Designing a minibinder against an Anisakis phosphohexomutase domain

The target was an alpha-D-phosphohexomutase alpha/beta/alpha domain-containing protein from Anisakis simplex. Its site was mainly helical, with an alanine-rich stretch bordered by charged and aromatic residues and a strand at one edge.

Target sequence: MAEKQADGEWKVFAGNEMGALISWWTWKSWKKENPNGDASNLYMLNSAVSSSIVKTMATKEGFKNELTLTGFKWMGNKADELTKQGKHVILAWEESIGFMAGNPLDKDGVTAAGIFAEMASYLHSENLTLAKQLFNIYKELVQFIDSLSFSPYRLKLSKD

The starting binder, 83 residues long: LSKKTELILQQMINRGLIEELSSYESDDKEERSFRVRNRFSPDPAILKIIYEYDPESNKIITRYYAELEDGEILFILQEEEDN

Predicted starting complex, target first:
């Protein structure tokens, strides 16, 4: 995915950068549609080789994150398992293969494109870009980790 | 576009997430345009999907353009598959 920057250069987003953006947007969207919802049954999945950004975000915001083996099959199997337990999987993604998002979950480039199109239009209305929002996500998560500096929770999170 | 992609697009339309604006097809190219609903702003995006065969690489390339209504490009997303 590429976005034109203010200097006229194009930023190409890495898979983990796209994953951070879509995880943030998926959580924001769920909160809007479920303002009184209980996030303790809510799950986002990502592969074991991906960044721990989603885990940090989950801890900060109160939803759950679980890691899976790389591959659509493993994410689908984990999502099915959680659904049988009465949990709600709202996102699954991996850096090299793509995203499963929506209800029901579906792996397809058109789904990702639609989600990012809504996100990008919203960010534009806030005088933001995808790149600026990505920076804000990282900044907030770093600030959250720093606020836990002398807490047992920081030690558990930082081992990712 | 693939049969799977058409089913997903139809589901997105049925849920009110997108509205089809235009469609064009030739022997080696398909172009589709949609208005994308925005849950947080009255400003919709335009999603353009260009699906074409590239004979040099022998691959099918799908490009997604997200635009504002005035034509400003927000991002470009590309996928490839073997033909």
């Amino acid at each position: 995915m590429a976005e034109k920057q203010a200097d006229g250069e194009w930023k190409v987003f890495a898979g983990n950068e796209m994953g951070a953006l879509i995880s943030w947007w998926t959580w924001k969207s769920w909160k809007k549609e479920n303002p009184n919802g209980d996030a303790s049954n809510l799950y986002m999945l990502n592969s074991a080789v991906s960044s721990s950004i989603v885990k940090t975000m989950a801890t900060k915001e109160g939803f759950k994150n679980e890691l899976t083996l790389t591959g659509f099959k493993w994410m689908g199997n984990k999502a099915d398992e959680l659904t049988k337990q009465g949990k709600h999987v709202i996102l699954a993604w991996e850096e090299s293969i793509g995203f499963m998002a929506g209800n029901p979950l579906d792996k397809d480039g058109v789904t990702a494109a639609g989600i990012f199109a809504e996100m990008a239009s919203y960010l534009h209305s806030e005088n933001l870009t995808l790149a600026k929002q990505l920076f804000n996500i990282y900044k907030e998560l770093v600030q959250f980790i720093d606020s836990l500096s002398f807490s047992p929770y920081r030690l558990k999170l930082s081992k990712d | 576009l693939s049969k799977k992609t058409e089913l997903i697009l139809q589901q997105m339309i049925n849920r009110g997430l997108i509205e089809e604006l235009s469609s064009y097809e030739s022997d080696d190219k398909e172009e589709r345009s949609f208005r994308v609903r925005n849950r947080f702003s009255p400003d919709p995006a335009i999603l353009k999907i260009i699906y074409e065969y590239d004979p040099e690489s022998n691959k099918i390339i799908t490009r997604y353009y997200a635009e504002l209504e005035d034509g400003e490009i927000l991002f470009i997303l590309q996928e490839e598959e073997d033909n």

Nothing here was measured; every structure and effect was predicted.

Initially, the binder's first helix lay against target Asp108 and Val110, its sheet covered target Ala113, Ala117 and Ala120, and its loop residues Arg39 and Phe40 reached target Glu33 and Trp25, respectively. Each candidate was made from the working design, the best so far, and compared with it. Mutations were all in the binder, and were dropped unless the candidate ranked higher.

Candidate 1 changed valine 36 to proline and glutamate 79 to methionine, and was predicted to bind more weakly. Binder Val36 had rested against target Glu118, which proline only grazed, and methionine lost the glutamate's hydrogen bond to the backbone of target Gly109. Proline lacks a backbone NH, so it may also have disturbed its strand.

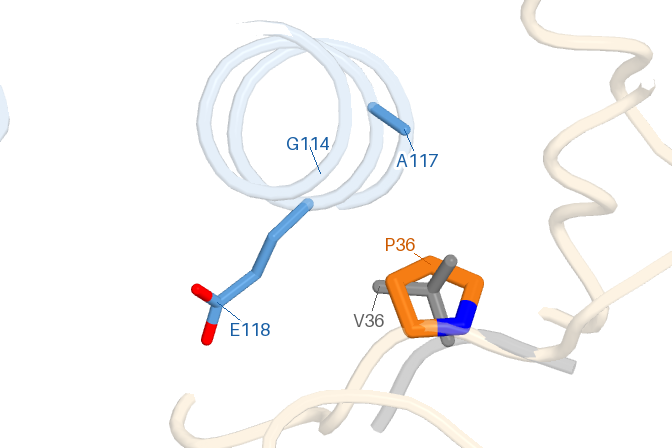
Valine 36 to proline near target Gly114, Ala117 and Glu118, with the old side chain gray, the new one orange and target residues blue. Throughout, dashed lines are the polar contacts of just the one model drawn; some don't hold up in repeat predictions, and the text doesn't count them.

Candidate 2 combined phenylalanine 40 to glutamine, aspartate 43 to arginine and leucine 74 to alanine. Predicted binding was weaker. The glutamine hydrogen-bonded to target Ser29 but lost Lys28, and the arginine reached target Ser125. The alanine gave up leucine's packing against target Ala120, Ser121 and His124. The new contacts perhaps could not repay the lost hydrophobic surface.

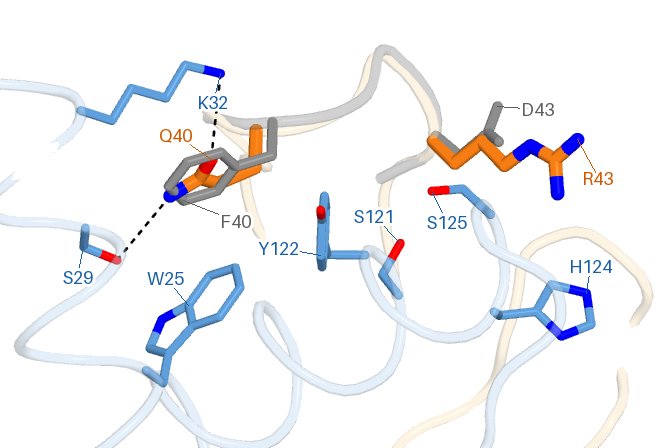
Phenylalanine 40 to glutamine and aspartate 43 to arginine, with target Trp25, Ser29, Lys32, Ser121, Tyr122, His124 and Ser125.

Phenylalanine 40 to glutamine returned in candidate 3, with alanine 45 to lysine, and the binder was predicted to bind far more weakly. No reliable complex emerged. Since the glutamine had allowed one before, suspicion fell on the lysine, a long, charged residue where binder Ala45 had sat against target Ala117.

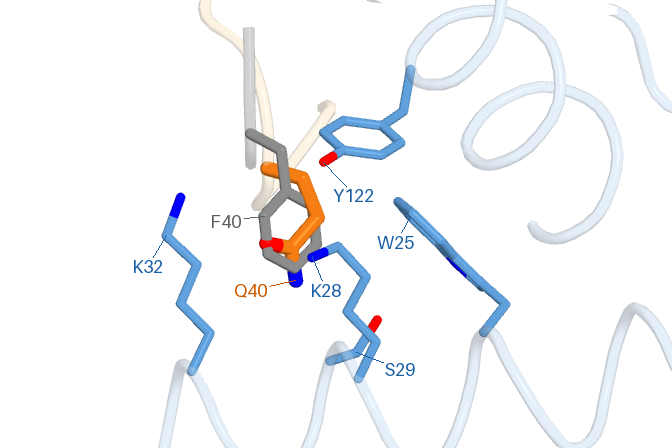
Phenylalanine 40 to glutamine, with target Trp25, Lys28, Ser29, Lys32 and Tyr122.

With arginine 37 to lysine and glutamate 69 to serine, candidate 4 was predicted to bind more tightly and became the working design. Either residue at binder position 37 only brushed target Glu118. Binder Glu69 had made no lasting contact, whereas the serine hydrogen-bonded to target His124, and binder Asp70 settled against the same ring. A short polar group plausibly suited that histidine, though neither mutation was tested alone.

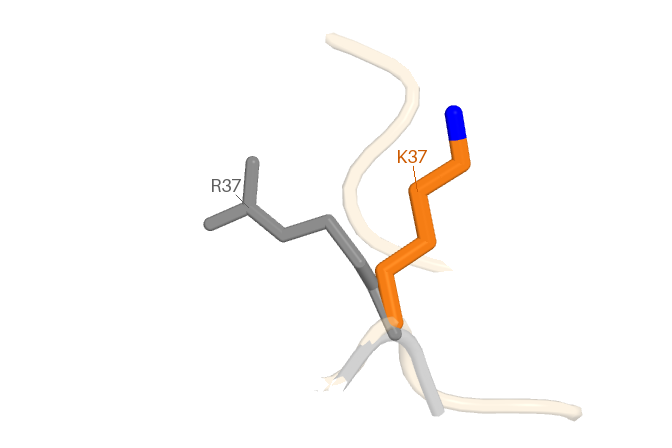
Arginine 37 to lysine, with no target residue near enough to draw.

Candidate 5 carried leucine 9 to phenylalanine, asparagine 38 to tyrosine and phenylalanine 75 to tyrosine. It was predicted to bind much more weakly. Binder position 9 still touched target Val110, but Tyr38 traded a hydrogen bond to the backbone of target Glu118 for contact with Gly114 and Ile115. Binder Tyr75 lost target Met1, and binder Ser69 lost its bond to target His124. The added bulk may have shifted the interface.

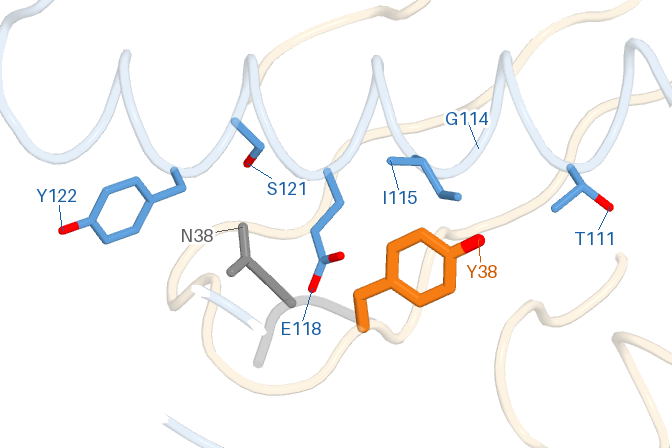
Asparagine 38 to tyrosine, with target Thr111, Gly114, Ile115, Glu118, Ser121 and Tyr122.

Leucine 1 to methionine and leucine 77 to methionine made candidate 6. Tighter binding was predicted, and both were kept. Binder position 1 stayed clear of the target. Binder Leu77 had only skimmed target Gly109, Ala112 and Ala113, while methionine reached Phe99, Gly109 and Phe116. Its flexible, unbranched chain probably fitted this hydrophobic patch better.

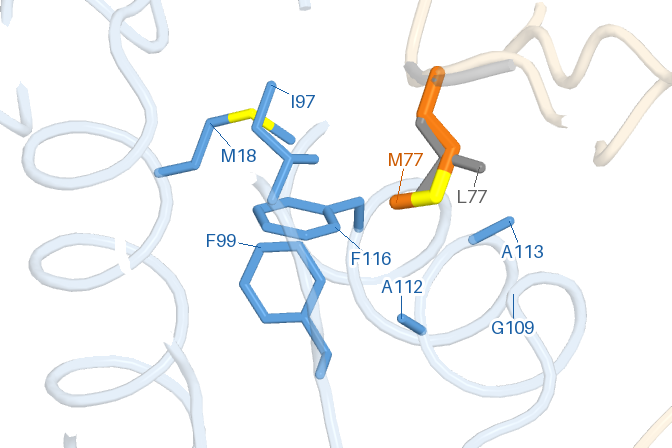
Leucine 77 to methionine, with target Met18, Ile97, Phe99, Gly109, Ala112, Ala113 and Phe116.

Candidate 7 introduced proline 44 to serine, leucine 68 to glutamate and leucine 74 to isoleucine. Predicted to bind more tightly, it became the working design. Binder position 44 remained marginal, Glu68 kept leucine's contacts with target Ala120 and His124, and Ile74 retained target Leu130 while losing Met1 and Glu3. Elsewhere, binder Asn38 gained a hydrogen bond to target Ser121. The mutated residues' contacts did not explain the gain, although isoleucine generally favors strands.

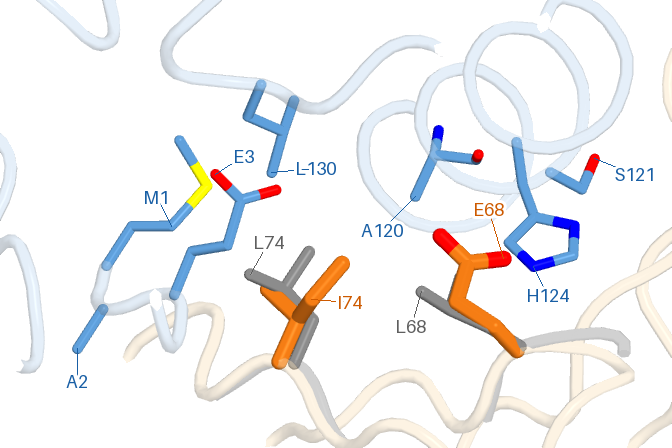
Leucine 74 to isoleucine and leucine 68 to glutamate, with target Met1, Ala2, Glu3, Ala120, Ser121, His124 and Leu130.

In candidate 8, phenylalanine 40 to leucine, alanine 66 to lysine and glutamate 72 to arginine brought far weaker predicted binding. The leucine kept the ring's partners, and binder position 72 stayed peripheral. Binder Lys66 extended from target Ala117 to Ala120 and Ser121, while binder Val36 lost target Ala117 and Glu118. A long, charged chain over small residues may have wedged the surfaces apart.

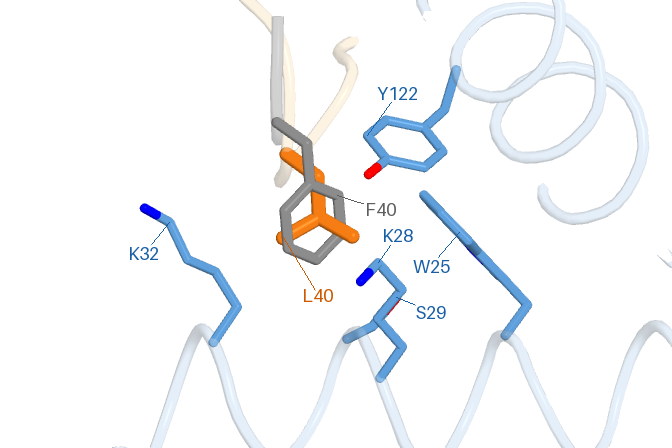
Phenylalanine 40 to leucine, with target Trp25, Lys28, Ser29, Lys32 and Tyr122.

Candidate 9 made asparagine 38 to lysine, tyrosine 64 to leucine and alanine 66 to tryptophan. It was predicted to bind far more weakly, and its placement was too uncertain to read contacts from. The original binder residues had hydrogen-bonded to target Ser121, bonded to the backbone of target Val110, and lain against target Ala117, respectively. Lost bonds or crowding could each have been responsible.

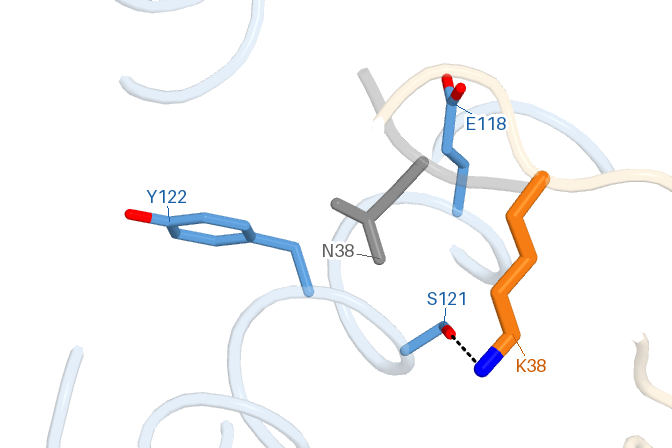
Asparagine 38 to lysine, with target Glu118, Ser121 and Tyr122.

Threonine 5 to serine and serine 44 to threonine left candidate 10 predicted to bind about as tightly, and neither was kept. Binder Ser5 preserved the hydrogen bond to target Asp108 but lost threonine's packing against Asp108 and Val110. Binder position 44 still only grazed target Ser121, and binder Lys4 gained a salt bridge to target Asp106. The hydroxyl at position 5 seemed to matter more than the methyl.

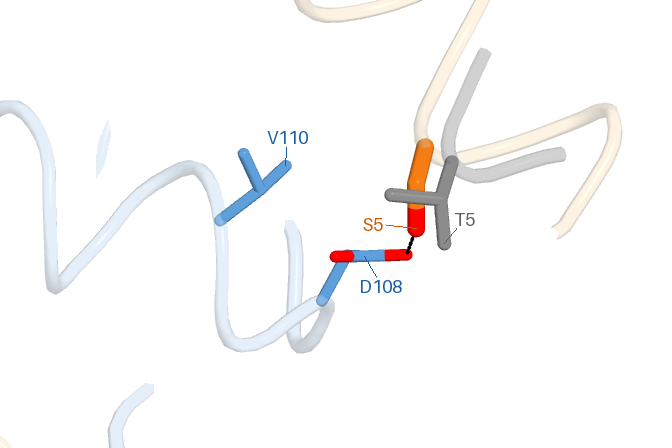
Threonine 5 to serine, with target Asp108 and Val110.

Candidate 11 paired isoleucine 49 to phenylalanine with aspartate 70 to histidine. Much weaker binding was predicted. The phenylalanine made firmer contact with target Val110, but the histidine lost aspartate's hydrogen bond and packing with target His124. Binder Ala66, Glu68 and Ile74 also lost packing partners, suggesting that the sheet had shifted.

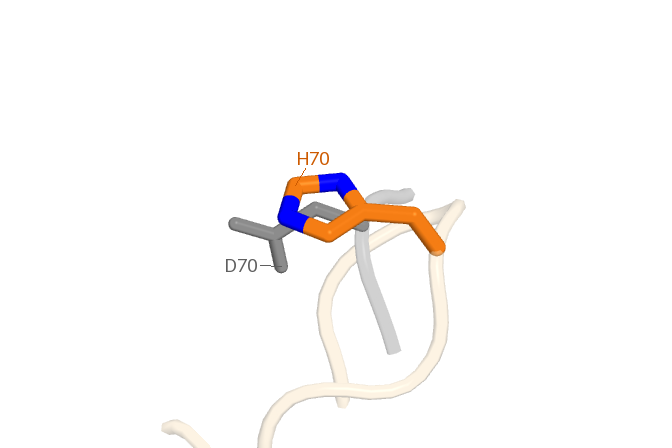
Aspartate 70 to histidine, with the old binder laid onto the new pose and no target residue near enough to draw.

Candidate 12, with glutamate 68 to asparagine and methionine 77 to glutamine, was predicted to bind more weakly. The shorter asparagine kept target His124 but no longer reached Ala120. Binder Met77, by then only lightly touching target Ile97, Gly109 and Ala112, gave way to a glutamine that grazed just Gly109. An amide was probably a poor match for those nonpolar surroundings.

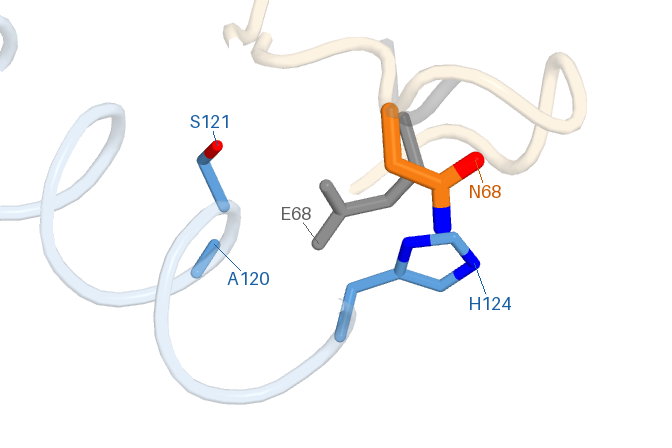
Glutamate 68 to asparagine, with target Ala120, Ser121 and His124.

Arginine 15 to asparagine, aspartate 70 to asparagine and isoleucine 76 to arginine went into candidate 13, and predicted binding weakened. Binder position 15 lost its hydrogen bond to the backbone of target Asn103, and position 70 lost target His124. Binder Arg76 left target Ala113 and Phe116 for Trp10, and its backbone pairing moved from target Met1 to Ala2. The charge may have driven it from the hydrophobic patch.

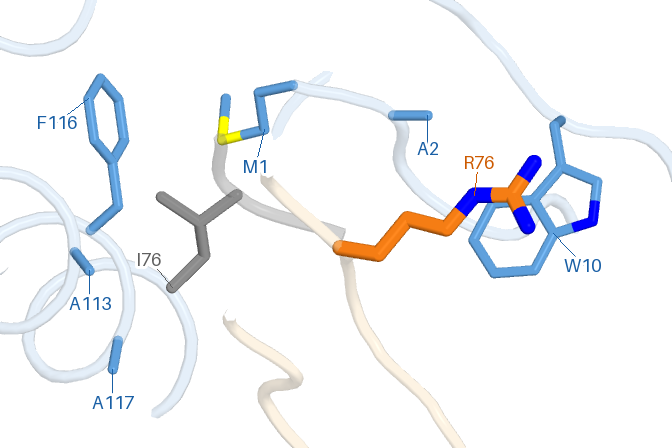
Isoleucine 76 to arginine, with target Met1, Ala2, Trp10, Ala113, Phe116 and Ala117.

For candidate 14, the mutations were methionine 12 to alanine and isoleucine 74 to leucine, and the prediction was weaker binding. Binder position 12 made only slight contact in either form. The leucine exchanged target Leu130 for Ala120 and His124, while binder Thr5 lost target Asp108 and Val110. This agreed with a preference for isoleucine at 74, without isolating it.

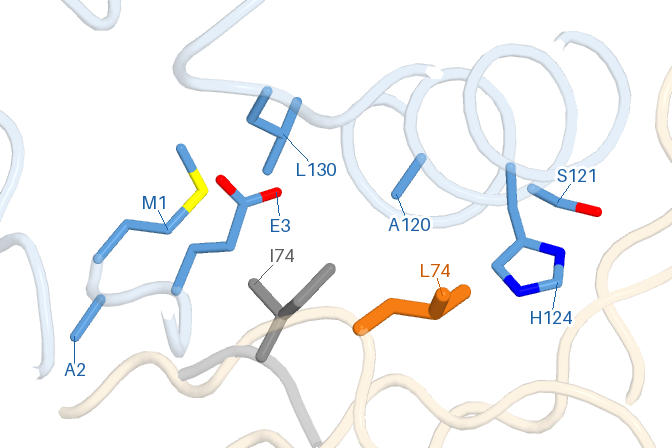
Isoleucine 74 to leucine, with target Met1, Ala2, Glu3, Ala120, Ser121, His124 and Leu130.

Candidate 15 changed tyrosine 64 to glycine and methionine 77 to leucine, and was predicted to bind far more weakly. Glycine abandoned the tyrosine's contacts with target Gly109, Val110 and Ala113, including its hydrogen bond. The leucine met target Gly109 and Val110, but binder Thr5 came away. Leucine at 77 had been tolerated earlier, so the missing ring was the likelier main cause.

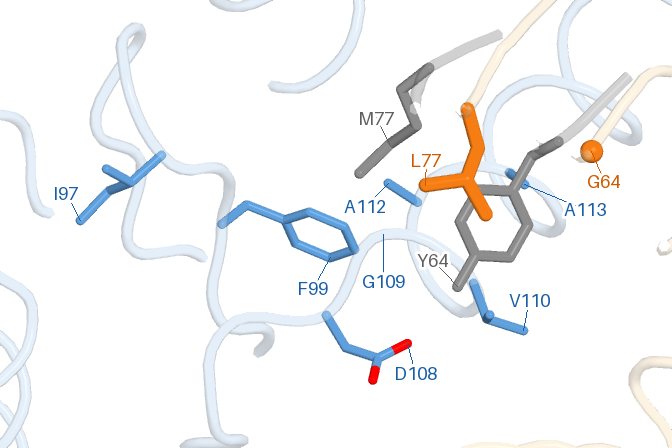
Tyrosine 64 to glycine and methionine 77 to leucine, with target Ile97, Phe99, Asp108, Gly109, Val110, Ala112 and Ala113.

Arginine 15 to tyrosine and arginine 39 to lysine gave candidate 16, which was predicted to bind more weakly. The tyrosine lost the bond to target Asn103. Binder Arg39 had formed salt bridges with target Glu33 and Glu118, whereas lysine kept only the one to Glu118. Arginine's broad guanidinium group probably spanned the carboxylates better than a single amine.

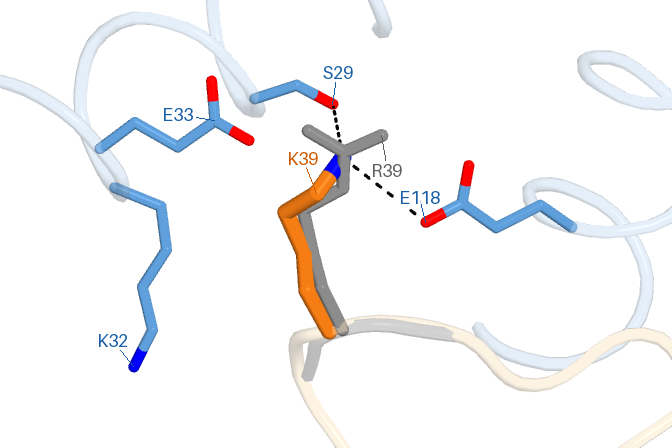
Arginine 39 to lysine, with target Ser29, Lys32, Glu33 and Glu118.

Candidate 17 joined alanine 66 to methionine with glutamate 79 to tryptophan. Predicted binding was much weaker. The methionine added target Ala120 to its contact with Ala117, but binder Leu47 lost target Ala113, again suggesting crowding. Tryptophan removed a like-charge approach to target Asp108, yet also lost the hydrogen bond to target Gly109.

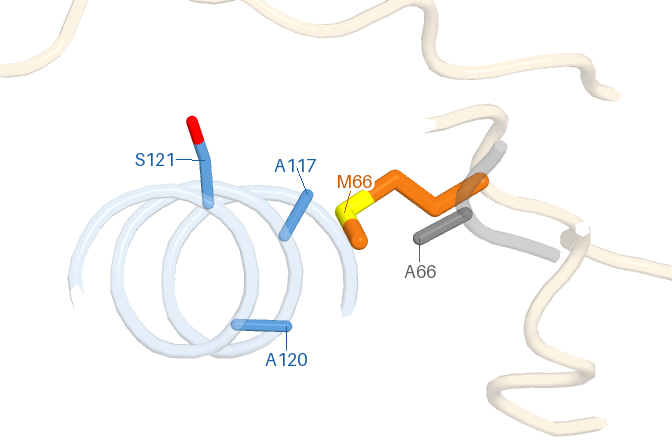
Alanine 66 to methionine, with target Ala117, Ala120 and Ser121.

The best design overall was candidate 7, carrying binder Met1, Lys37, Ser44, Glu68, Ser69, Ile74 and Met77. It had a confidently modelled interface and was predicted to bind far more tightly than the start.

Final sequence: MSKKTELILQQMINRGLIEELSSYESDDKEERSFRVKNRFSPDSAILKIIYEYDPESNKIITRYYAEESDGEIIFIMQEEEDN

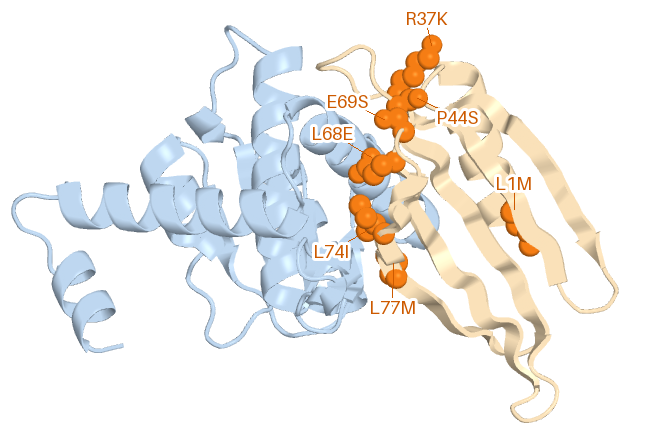
The final complex, with the target pale blue, the binder pale orange and side chains that differ from the start as orange spheres.

Because mutations came in groups, preferences at single positions remained inferences. At the center, the predictions favored a close fit: small residues at binder positions 45 and 66, tyrosine at 64 against target Val110, and hydrophobic chains in binder Ile74, Ile76 and Met77, with the backbone of binder 75 and 76 pairing with the target's N-terminus. Binder Phe40 was favored beside target Trp25 and Tyr122.

Around the rim, they favored specific polar partners: a hydroxyl at binder position 5 for target Asp108, Arg15 for target Asn103, Asn38 for target Ser121, Arg39 for target Glu33 and Glu118, and Glu79 for target Gly109. Binder Glu68, Ser69 and Asp70 suited target His124. The predictions argued against bulk facing target Ala117, polar or charged residues at binder 76 and 77, and giving up these hydrogen bonds, even for extra contact.